# Side-chain changes in a minibinder for a BRO family protein

The target, a BRO family protein from Eubacteriales (possibly a single domain): MSNIEQYNSDIFGKIKNINEYGQEFWYARELAKILEYTKWGNFKKVIDKAKEASNNSDIDVLDHYADVSKMVQLGSGSERKIEDIMLSRYACYIIVQNADSRKKVVALGRGSCFIFNY

The starting minibinder, 94 residues long: ETKRERLARQAREYLRYAEELLEIMIKHPKLFADPEQRLKAVRGLRSAIREAREIVEREGERYEELSPELRAALERANRAIGELAEANAEANRQ

This is the structural model for those sequences.
């Protein structure tokens, strides 16, 4: 199985989560890894643009982008707060539509040319 | 899951994604930076989805690889989506 087929058939699905109400969601940091953003700040800018566009279109941002945080333990034993965002399927689509198109894996969310050939 | 079943499922999953994105393009035009490119994408995607769905229904789970006709329709859909995304990325760089 090619890496591209694996991306399209499994990877978006592999990072999918289901909440207690049966609703799908994705963590933004997981989506960033799939889209090959190495710096969170750069991906956060893409998310911020998607949120801005959603507001301008009367889409309830709170229904689609939920800020969360978690504590992670550093190697020294101290803790650091890590910010993340819970995303709806629609938010993921909008983010991918606004991501840097020059990244070869952005097509995972745009579709199928990588599923069916790479 | 057999190869034939996987192919059909993947084609249907892509078409569902394409249909959901088309709905967003129609219902929420302000999400897209270029109105002309959005309308072009709507027309191209609607046409490609219709054709691809007819082919998927006709071919069923008969094949282990995309037929040339189905591949061409899916590639048209993907091009429409990608061209709109490029217009958005260009607008974001300004």
């Amino acid at each position: 199985m090619s890496n591209i087929e694996q991306y399209n058939s499994d990877i978006f699905g592999k990072i999918k989560n289901i909440n207690e109400y049966g609703q799908e969601f994705w963590y933004a940091r997981e989506l960033a890894k799939i889209l090959e953003y190495t710096k969170w700040g750069n991906f956060k800018k893409v998310i911020d643009k998607a949120k801005e566009a959603s507001n301008n279109s009367d889409i309830d941002v709170l229904d689609h982008y939920a800020d969360v945080s978690k504590m992670v333990q550093l190697g020294s034993g101290s803790e650091r707060k890590i910010e993340d965002i819970m995303l709806s399927r629609y938010a993921c689509y909008i983010i991918v539509q606004n991501a840097d198109s020059r990244k070869k894996v952005v097509a995972l969310g745009r579709g199928s040319c990588f599923i069916f050939n790479y | 899951e057999t190869k034939r079943e996987r192919l059909a499922r993947q084609a249907r999953e892509y078409l569902r994604y394409a249909e959901e994105l088309l709905e967003i393009m129609i219902k929420h035009p302000k999400l897209f930076a270029d109105p002309e490119q959005r309308l072009k994408a709507v027309r191209g995607l609607r046409s490609a989805i219709r054709e691809a769905r007819e082919i998927v229904e006709r071919e069923g789970e008969r094949y282990e690889e995309l037929s040339p006709e189905l591949r061409a329709a899916l590639e048209r859909a993907n091009r429409a989506i990608g061209e709109l995304a490029e217009a958005n990325a260009e607008a974001n760089r300004q």

The site combines a helical surface of the target, including Tyr90, Tyr93, Ile94 and Gln97, with neighbouring loops. The binder initially meets it with its first helix, the loop that follows, and its third helix. Every structure and binding effect described here is a computational prediction, with no measurement behind it.

Each design is built on the current lead, the best sequence so far. Residues belong to the binder unless identified as the target's.

## Leu84Ser + Ala85Leu + Arg93Lys

Versus the starting design, the Leu84Ser + Ala85Leu + Arg93Lys variant is predicted to be a much weaker binder. No reliable binding arrangement emerges. Ala85, in the third helix, lies against target Gln97, which Leu84 grazes, so a bulky leucine at 85 may not fit. Lys93 preserves the positive charge that sat near target Arg102.

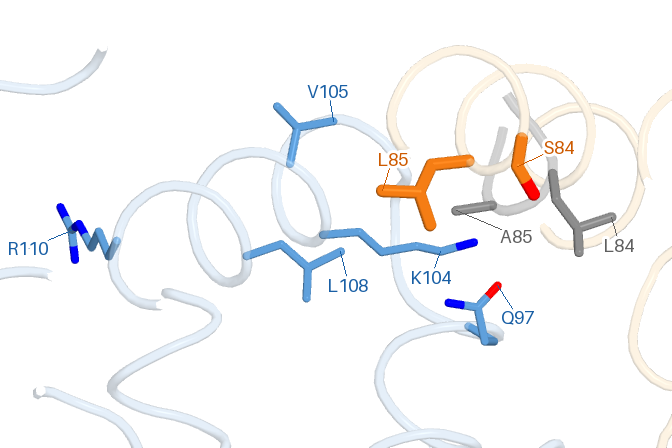
Ala85Leu and Leu84Ser near target Gln97 and Leu108, with old side chains gray, new ones orange and target residues blue. These views use one predicted model apiece and draw its polar contacts as dashes; the discussion ignores those that don't recur across predictions.

## Tyr17Ile + Asn92Asp

Where Tyr17Ile + Asn92Asp is made, predicted affinity falls steeply, and the binder's placement becomes uncertain. Tyr17, in the first helix, touched target Tyr93 and hydrogen-bonded to the backbone of target Gly109, while Asn92 bonded to target Asn98. Isoleucine has no polar group and aspartate lacks the amide donor, so either change could remove an anchor.

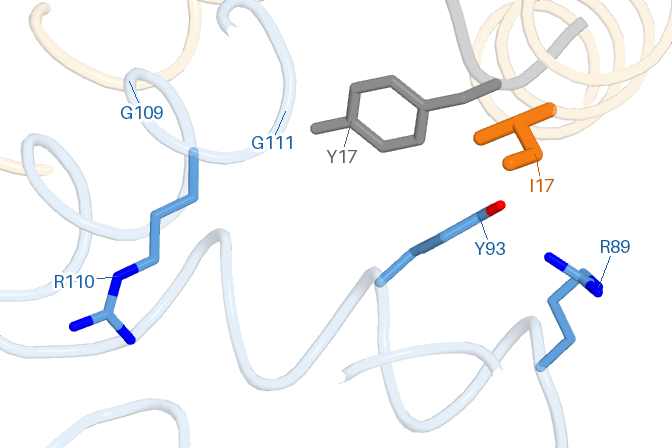
Tyr17Ile beside target Tyr93 and Gly109.

## Ala11Leu + Leu84Asn

Relative to the starting design, Ala11Leu + Leu84Asn makes the modelled interaction stronger. Where Leu84 only brushed target Gln97, Asn84 hydrogen-bonds to it, a natural pairing of amides. As the binder shifts, Asn88 gives up its bond to that side chain and meets target Asn98. Position 11 has no lasting target contact in either form, making Asn84 the likelier, though unproven, contributor. Both changes enter the current lead.

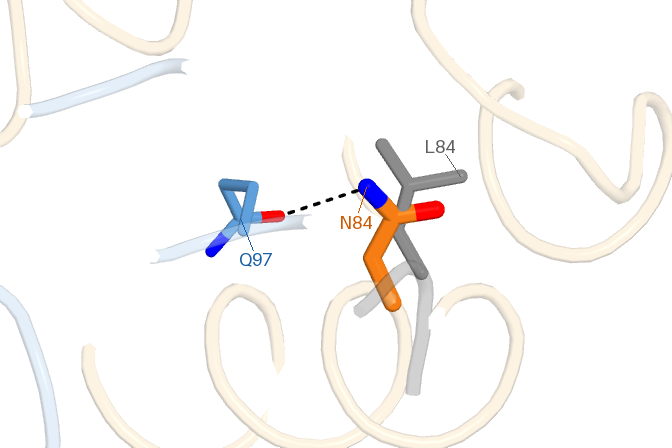
Leu84Asn beside target Gln97.

## Tyr17Arg + Ile24Leu + Gln37Gly

If the binder undergoes Tyr17Arg + Ile24Leu + Gln37Gly, its complex is expected to form more readily. Tyr17 rested on target Tyr93; in the shifted complex, Arg17 lies along target Arg89, Ile115 and Phe116. Its long chain may supply enough contact to offset the like charge of target Arg89. Leu24 keeps isoleucine's contacts with target Tyr90 and Tyr93, and position 37, in the second helix, stays out of the interface. All three changes are carried forward.

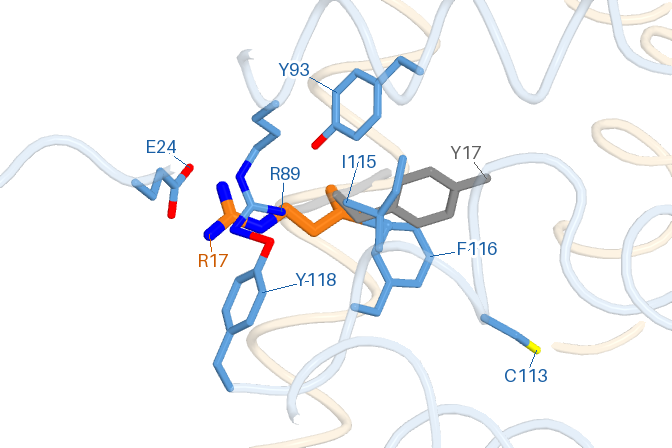
Tyr17Arg among target Arg89, Tyr93, Ile115 and Phe116.

## Tyr14Phe + Ala89Ser

Tyr14Phe + Ala89Ser brings essentially no predicted change from the current lead. The first-helix ring at 14 extends its contact from target Phe116 to target Phe114 and Ile115. Ser89 keeps alanine's contact with target Asp100 and adds hydrogen bonds to target Ser101. Losses may cancel these gains, since Arg17 leaves target Arg89 and Asn88 leaves target Asn98. The current lead stands.

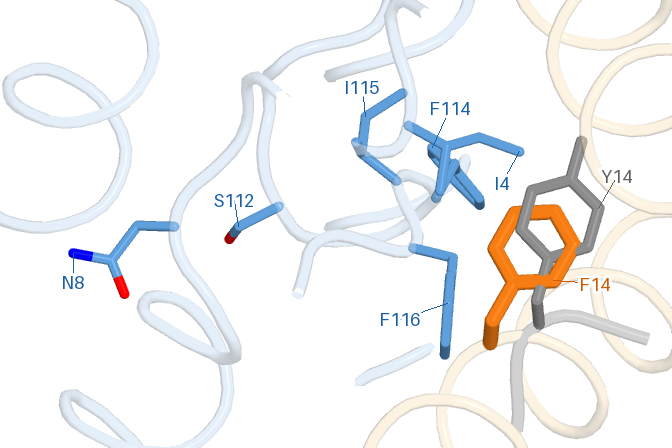
Tyr14Phe beside target Phe114, Ile115 and Phe116.

## Ala85Ser + Glu86Trp + Arg93His

Versus the current lead, the Ala85Ser + Glu86Trp + Arg93His variant is probably a far weaker binder, on computed evidence. The complex is too uncertain to read. Histidine is poorly suited to keeping Arg93's salt bridge with target Asp100, serine alters the close contact with target Gln97, and tryptophan adds bulk where Glu86 had no steady partner.

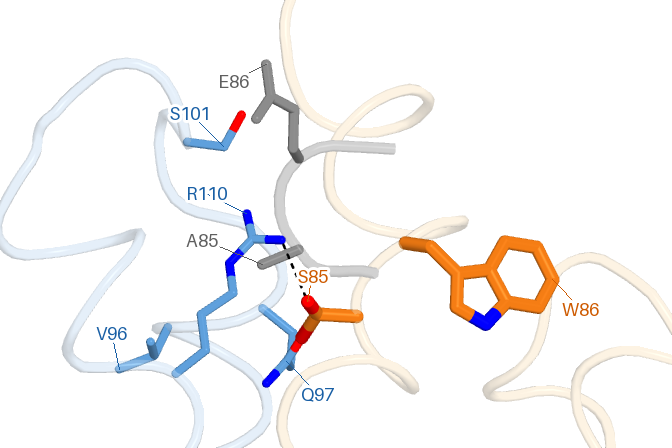
Ala85Ser and Glu86Trp near target Gln97 and Ser101.

## Leu24Tyr + Asn78Phe

With Leu24Tyr + Asn78Phe, predicted affinity drops sharply, and no dependable complex is found. Leu24 fitted against target Tyr90 and Tyr93, where a larger ring may be crowded. In the third helix, phenylalanine cannot reproduce Asn78's hydrogen bond to target Ser112.

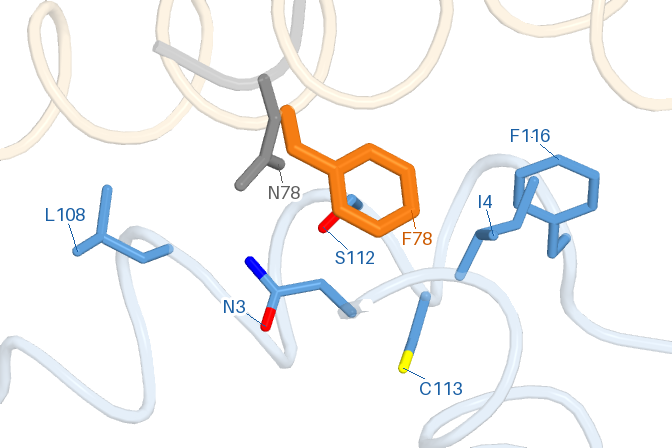
Asn78Phe near target Ser112, Cys113 and Phe116.

## Glu13Ala + Phe32Leu

Relative to the current lead, Glu13Ala + Phe32Leu makes the modelled interaction much weaker, leaving the binder without a well-defined position. Glu13 only skimmed target Phe116, whereas the loop residue Phe32 lay against target Gln97. Losing that flat ring is a plausible cause, although the pair was not separated.

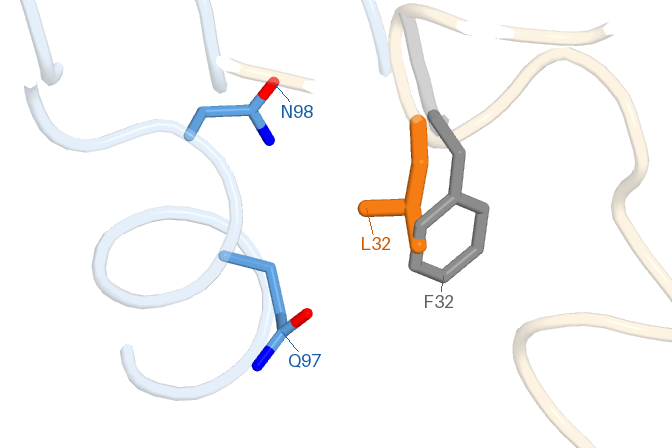
Phe32Leu beside target Gln97 and Asn98.

## Ala33Pro + Asp34Asn + Ala89Ser

If the binder undergoes Ala33Pro + Asp34Asn + Ala89Ser, its complex is predicted to form more readily. The Ser89 hydroxyl again adds what alanine cannot, bonding to the backbone and side chain of target Ser101. Pro33, like alanine, just reaches target Asn98, and position 34 remains unengaged. The binder shifts, and Arg16 gains a salt bridge with target Glu24.

Ser89 brought no net gain alongside Phe14, so it cannot take sole credit; proline may help by stiffening the loop. All three changes join the current lead.

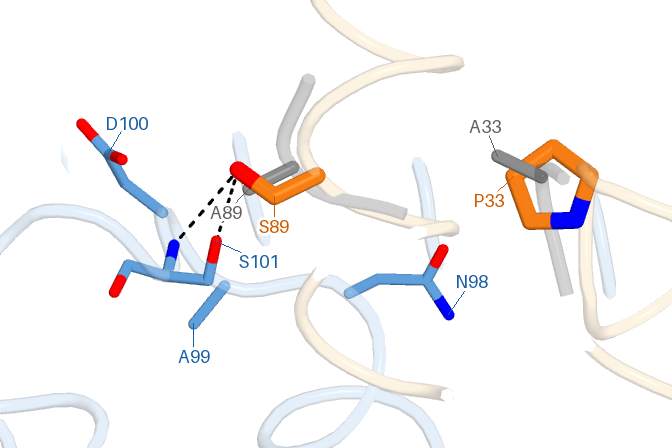
Ala89Ser and Ala33Pro by target Asn98, Asp100 and Ser101.

## Leu21Met + Glu23Leu + Glu86Gln

Leu21Met + Glu23Leu + Glu86Gln is a predicted regression from the current lead. In the first helix, Met21 keeps leucine's contact with target Gln97 but trades target Phe114 for Tyr93. Leu23 loses a faint contact with target Tyr90, and Gln86 loosens against target Ser101. Arg16's salt bridge also opens, and new hydrogen bonds to target Gln97 apparently do not compensate.

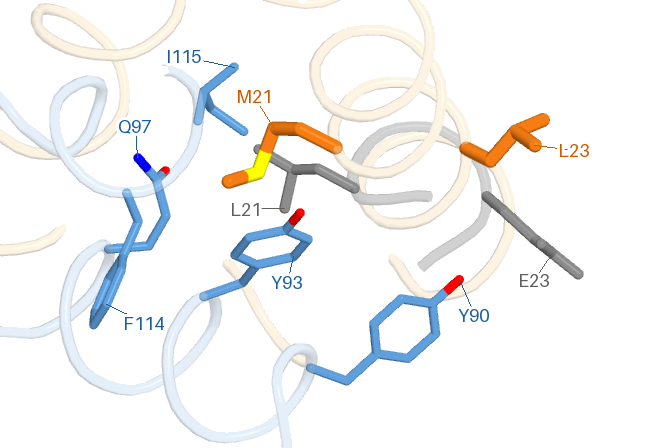
Leu21Met and Glu23Leu near target Tyr90, Tyr93, Gln97 and Phe114.

## Ala18Asp + Asn78Met

Versus the current lead, the Ala18Asp + Asn78Met variant is expected to bind far more weakly. Position 18 has no steady target contact before or after, and Met78 loses only light contacts with target Phe114 and Phe116. This explains little. Aspartate may unsettle the first helix, which would fit the shifted complex and the loss of Arg16's salt bridge.

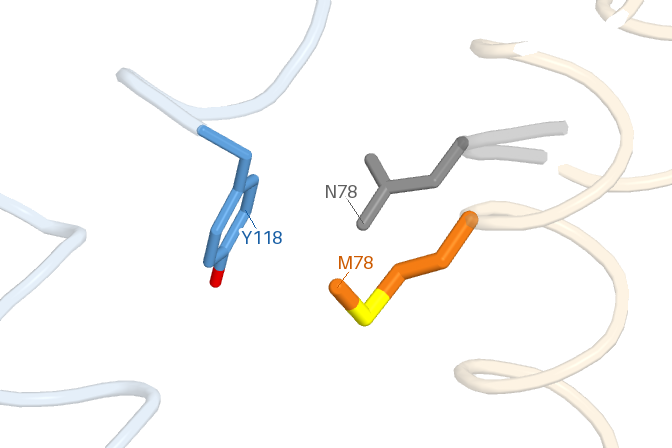
Asn78Met near target Tyr118, with the old binder superimposed on the new pose.

## Arg17Tyr + Leu31Val

Where Arg17Tyr + Leu31Val is made, computed affinity plunges. In the current lead, Arg17 forms a salt bridge with target Asp10, bonds to the backbone of target Cys113, and lies against target Phe12, Tyr93 and Phe114. Tyrosine reaches only target Tyr93 and Gly111. The shorter Val31 keeps target Ala53 and Ile94 but loses target Ile59. Both changes plausibly weaken anchors.

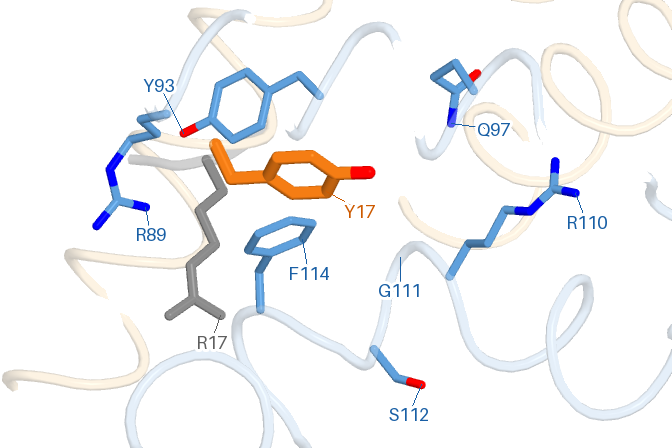
Arg17Tyr near target Tyr93, Gly111 and Phe114.

## Glu20Arg + Glu75Lys + Asn84Asp

Relative to the current lead, Glu20Arg + Glu75Lys + Asn84Asp makes the predicted interaction far weaker. The binder adopts a different orientation. Arg20 retains target Tyr90 but loses glutamate's hydrogen bond to target Tyr93, consistent with that hydroxyl preferring an acceptor. Lys75 leaves target Phe116, and Asp84 forfeits the bond to target Gln97. With so much movement, blame cannot be divided.

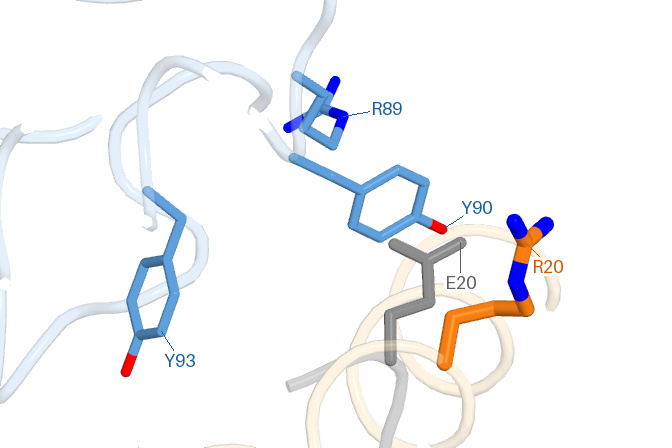
Glu20Arg beside target Arg89, Tyr90 and Tyr93.

## Leu7Ala + Asn88Gln

If the binder undergoes Leu7Ala + Asn88Gln, its complex is expected to form much less readily. Gln88 still touches target Gln97 but loses asparagine's hydrogen bond to its backbone, suggesting that the extra methylene misplaces the amide. Arg16's salt bridge also breaks. Position 7 has no steady target contact, though shrinking it could affect the fold.

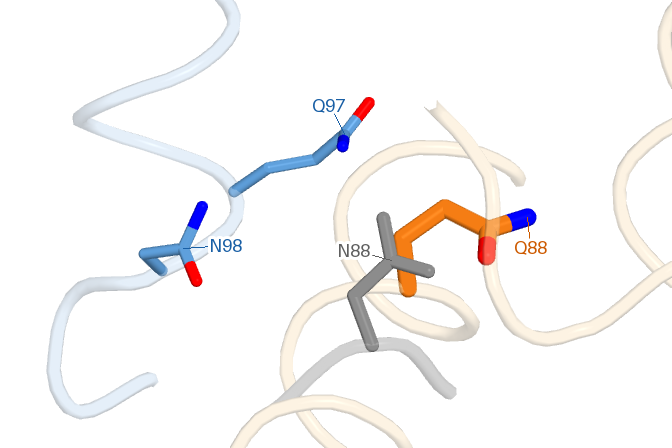
Asn88Gln beside target Gln97 and Asn98.

## Tyr14Ile + Glu86Arg + Arg93Gln

Tyr14Ile + Glu86Arg + Arg93Gln is a computed step back from the current lead. The binder docks differently. Ile14 keeps target Phe116 but exchanges target Phe114 for Ile4 and Tyr118, while Arg86 moves from target Ser101 to Val106 and Ala107. Gln93 meets target Asp100 and removes the like-charge pairing with target Arg102, a relief that seems insufficient.

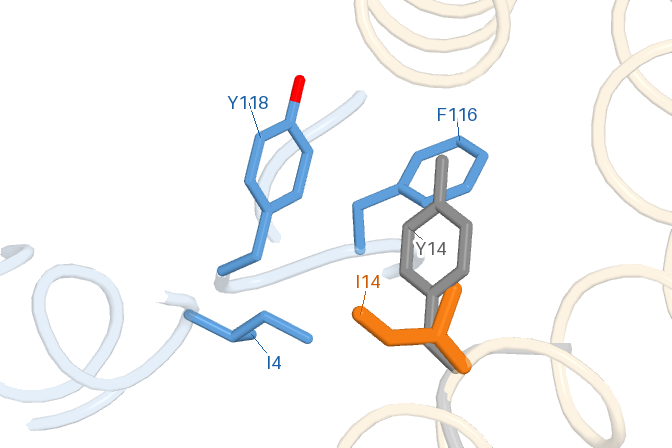
Tyr14Ile near target Ile4, Phe116 and Tyr118, with the old binder superimposed on the new pose.

## Arg17Phe + Glu20Asp + Glu75Arg

Versus the current lead, the Arg17Phe + Glu20Asp + Glu75Arg variant is predicted to be much the weaker binder. Of arginine's partners, Phe17 keeps only target Tyr93. Asp20 touches target Tyr90 and Tyr93 but loses the hydrogen bond, perhaps for lack of reach. Arg75 moves from target Phe116 to Tyr118, and Asn84 releases target Gln97.

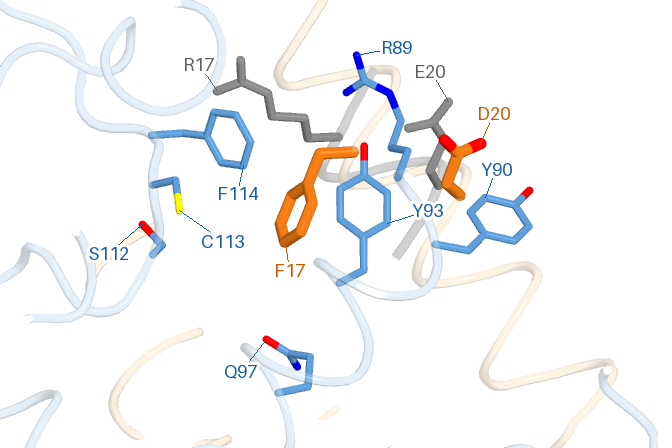
Arg17Phe and Glu20Asp near target Tyr90, Tyr93, Cys113 and Phe114.

## Arg17Glu + Leu21Ile + Ala85Glu

With Arg17Glu + Leu21Ile + Ala85Glu, modelled affinity slides a long way. Glu17 turns the like-charge pairing with target Arg89 into a salt bridge, but gives up target Asp10 and Cys113. Ile21 leaves target Gln97 and Phe114 for Tyr93, and Glu85 leaves target Gln97 for the backbone of target Gly109. An attractive charge pair seems poor payment for the wider network.

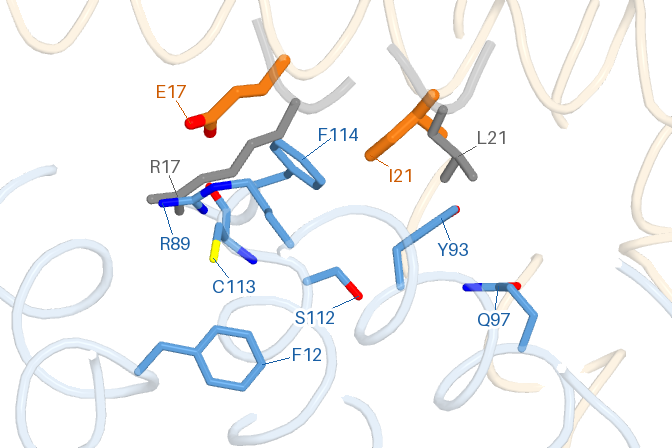
Arg17Glu and Leu21Ile near target Arg89, Tyr93, Gln97 and Phe114.

## Leu31Ala + Ala85Pro + Ser89Ala

Relative to the current lead, Leu31Ala + Ala85Pro + Ser89Ala greatly weakens the predicted interaction. Ala31 only grazes the patch around target Ala53 and Ile94 that leucine covered. Pro85 loses target Gln97 and probably distorts the third helix, since proline lacks a backbone hydrogen-bond donor. Ala89 loses target Asp100 and Ser101.

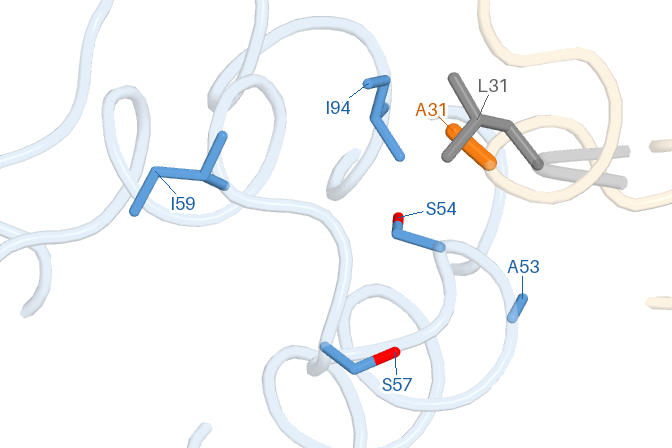
Leu31Ala facing target Ala53, Ser57, Ile59 and Ile94.

## Arg17Gln + Leu21Phe + Glu23Gln

If the binder undergoes Arg17Gln + Leu21Phe + Glu23Gln, its complex is predicted to form far less readily. Shorter and neutral, Gln17 loses the bonds to target Asp10 and Cys113 and touches only target Ile115. Phe21 keeps target Gln97 but swaps target Phe114 for Tyr93 and Ile115. Gln23 drifts from target Tyr90, and Arg16's salt bridge disappears.

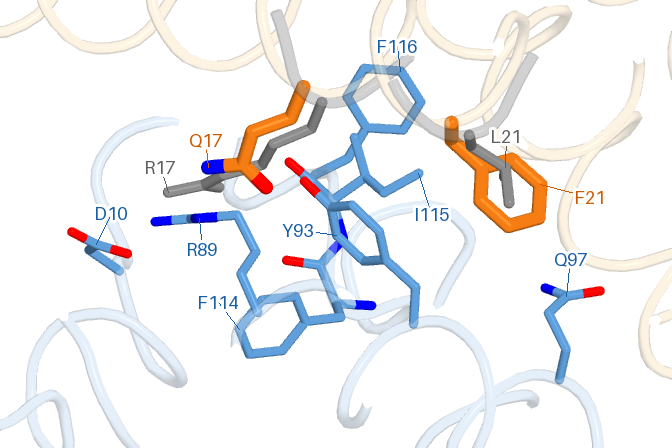
Arg17Gln and Leu21Phe near target Asp10, Gln97, Phe114 and Ile115.

## The final design

The best design is the lead established by Ala33Pro + Asp34Asn + Ala89Ser, which also carries Ala11Leu + Leu84Asn and Tyr17Arg + Ile24Leu + Gln37Gly. It is predicted to bind far better than the start, with a confidently modelled interface.

Its sequence: ETKRERLARQLREYLRRAEELLELMIKHPKLFPNPEGRLKAVRGLRSAIREAREIVEREGERYEELSPELRAALERANRAIGENAEANSEANRQ

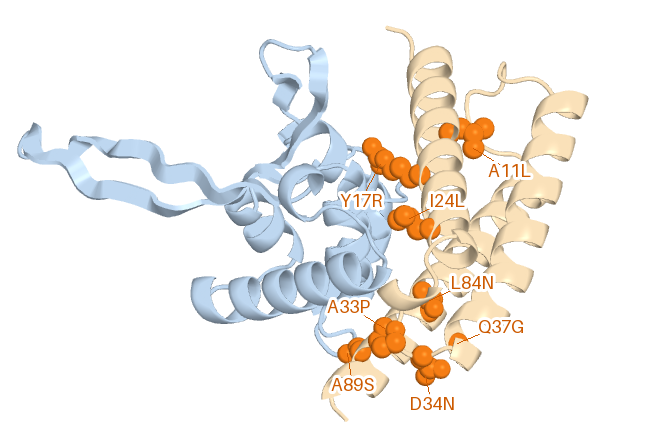
The final complex, with the target pale blue, the binder pale orange and side chains that differ from the start as orange spheres.

## What the target wants from a binder

Because changes came in groups, preferences at single positions are inferences. In the first helix, the predictions favor arginine at 17, long and positive enough to bridge target Asp10 while lying among aromatic rings. They also favor Arg16 opposite target Glu24, an aromatic ring at 14 against target Phe114 and Phe116, and glutamate at 20 to bond with target Tyr93. Mid-sized aliphatic side chains suit 21 and 24, with leucine at both in the best design.

In the loop, the predictions favor Leu31 on the patch formed by target Ala53, Ile59 and Ile94, and Phe32 against target Gln97. The third helix fares best with compact side chains: Asn84, Ala85 and Asn88 around target Gln97, Ser89 at target Ser101, and Asn92 at target Asn98.

The predictions argue against shrinking Leu31, replacing Ala85, putting large hydrophobic groups at 78, or changing the length or charge of the hydrogen-bonding side chains. They also discourage giving up Arg17 merely to avoid target Arg89, since that like-charge pairing appears tolerable when the rest of the side chain is well engaged.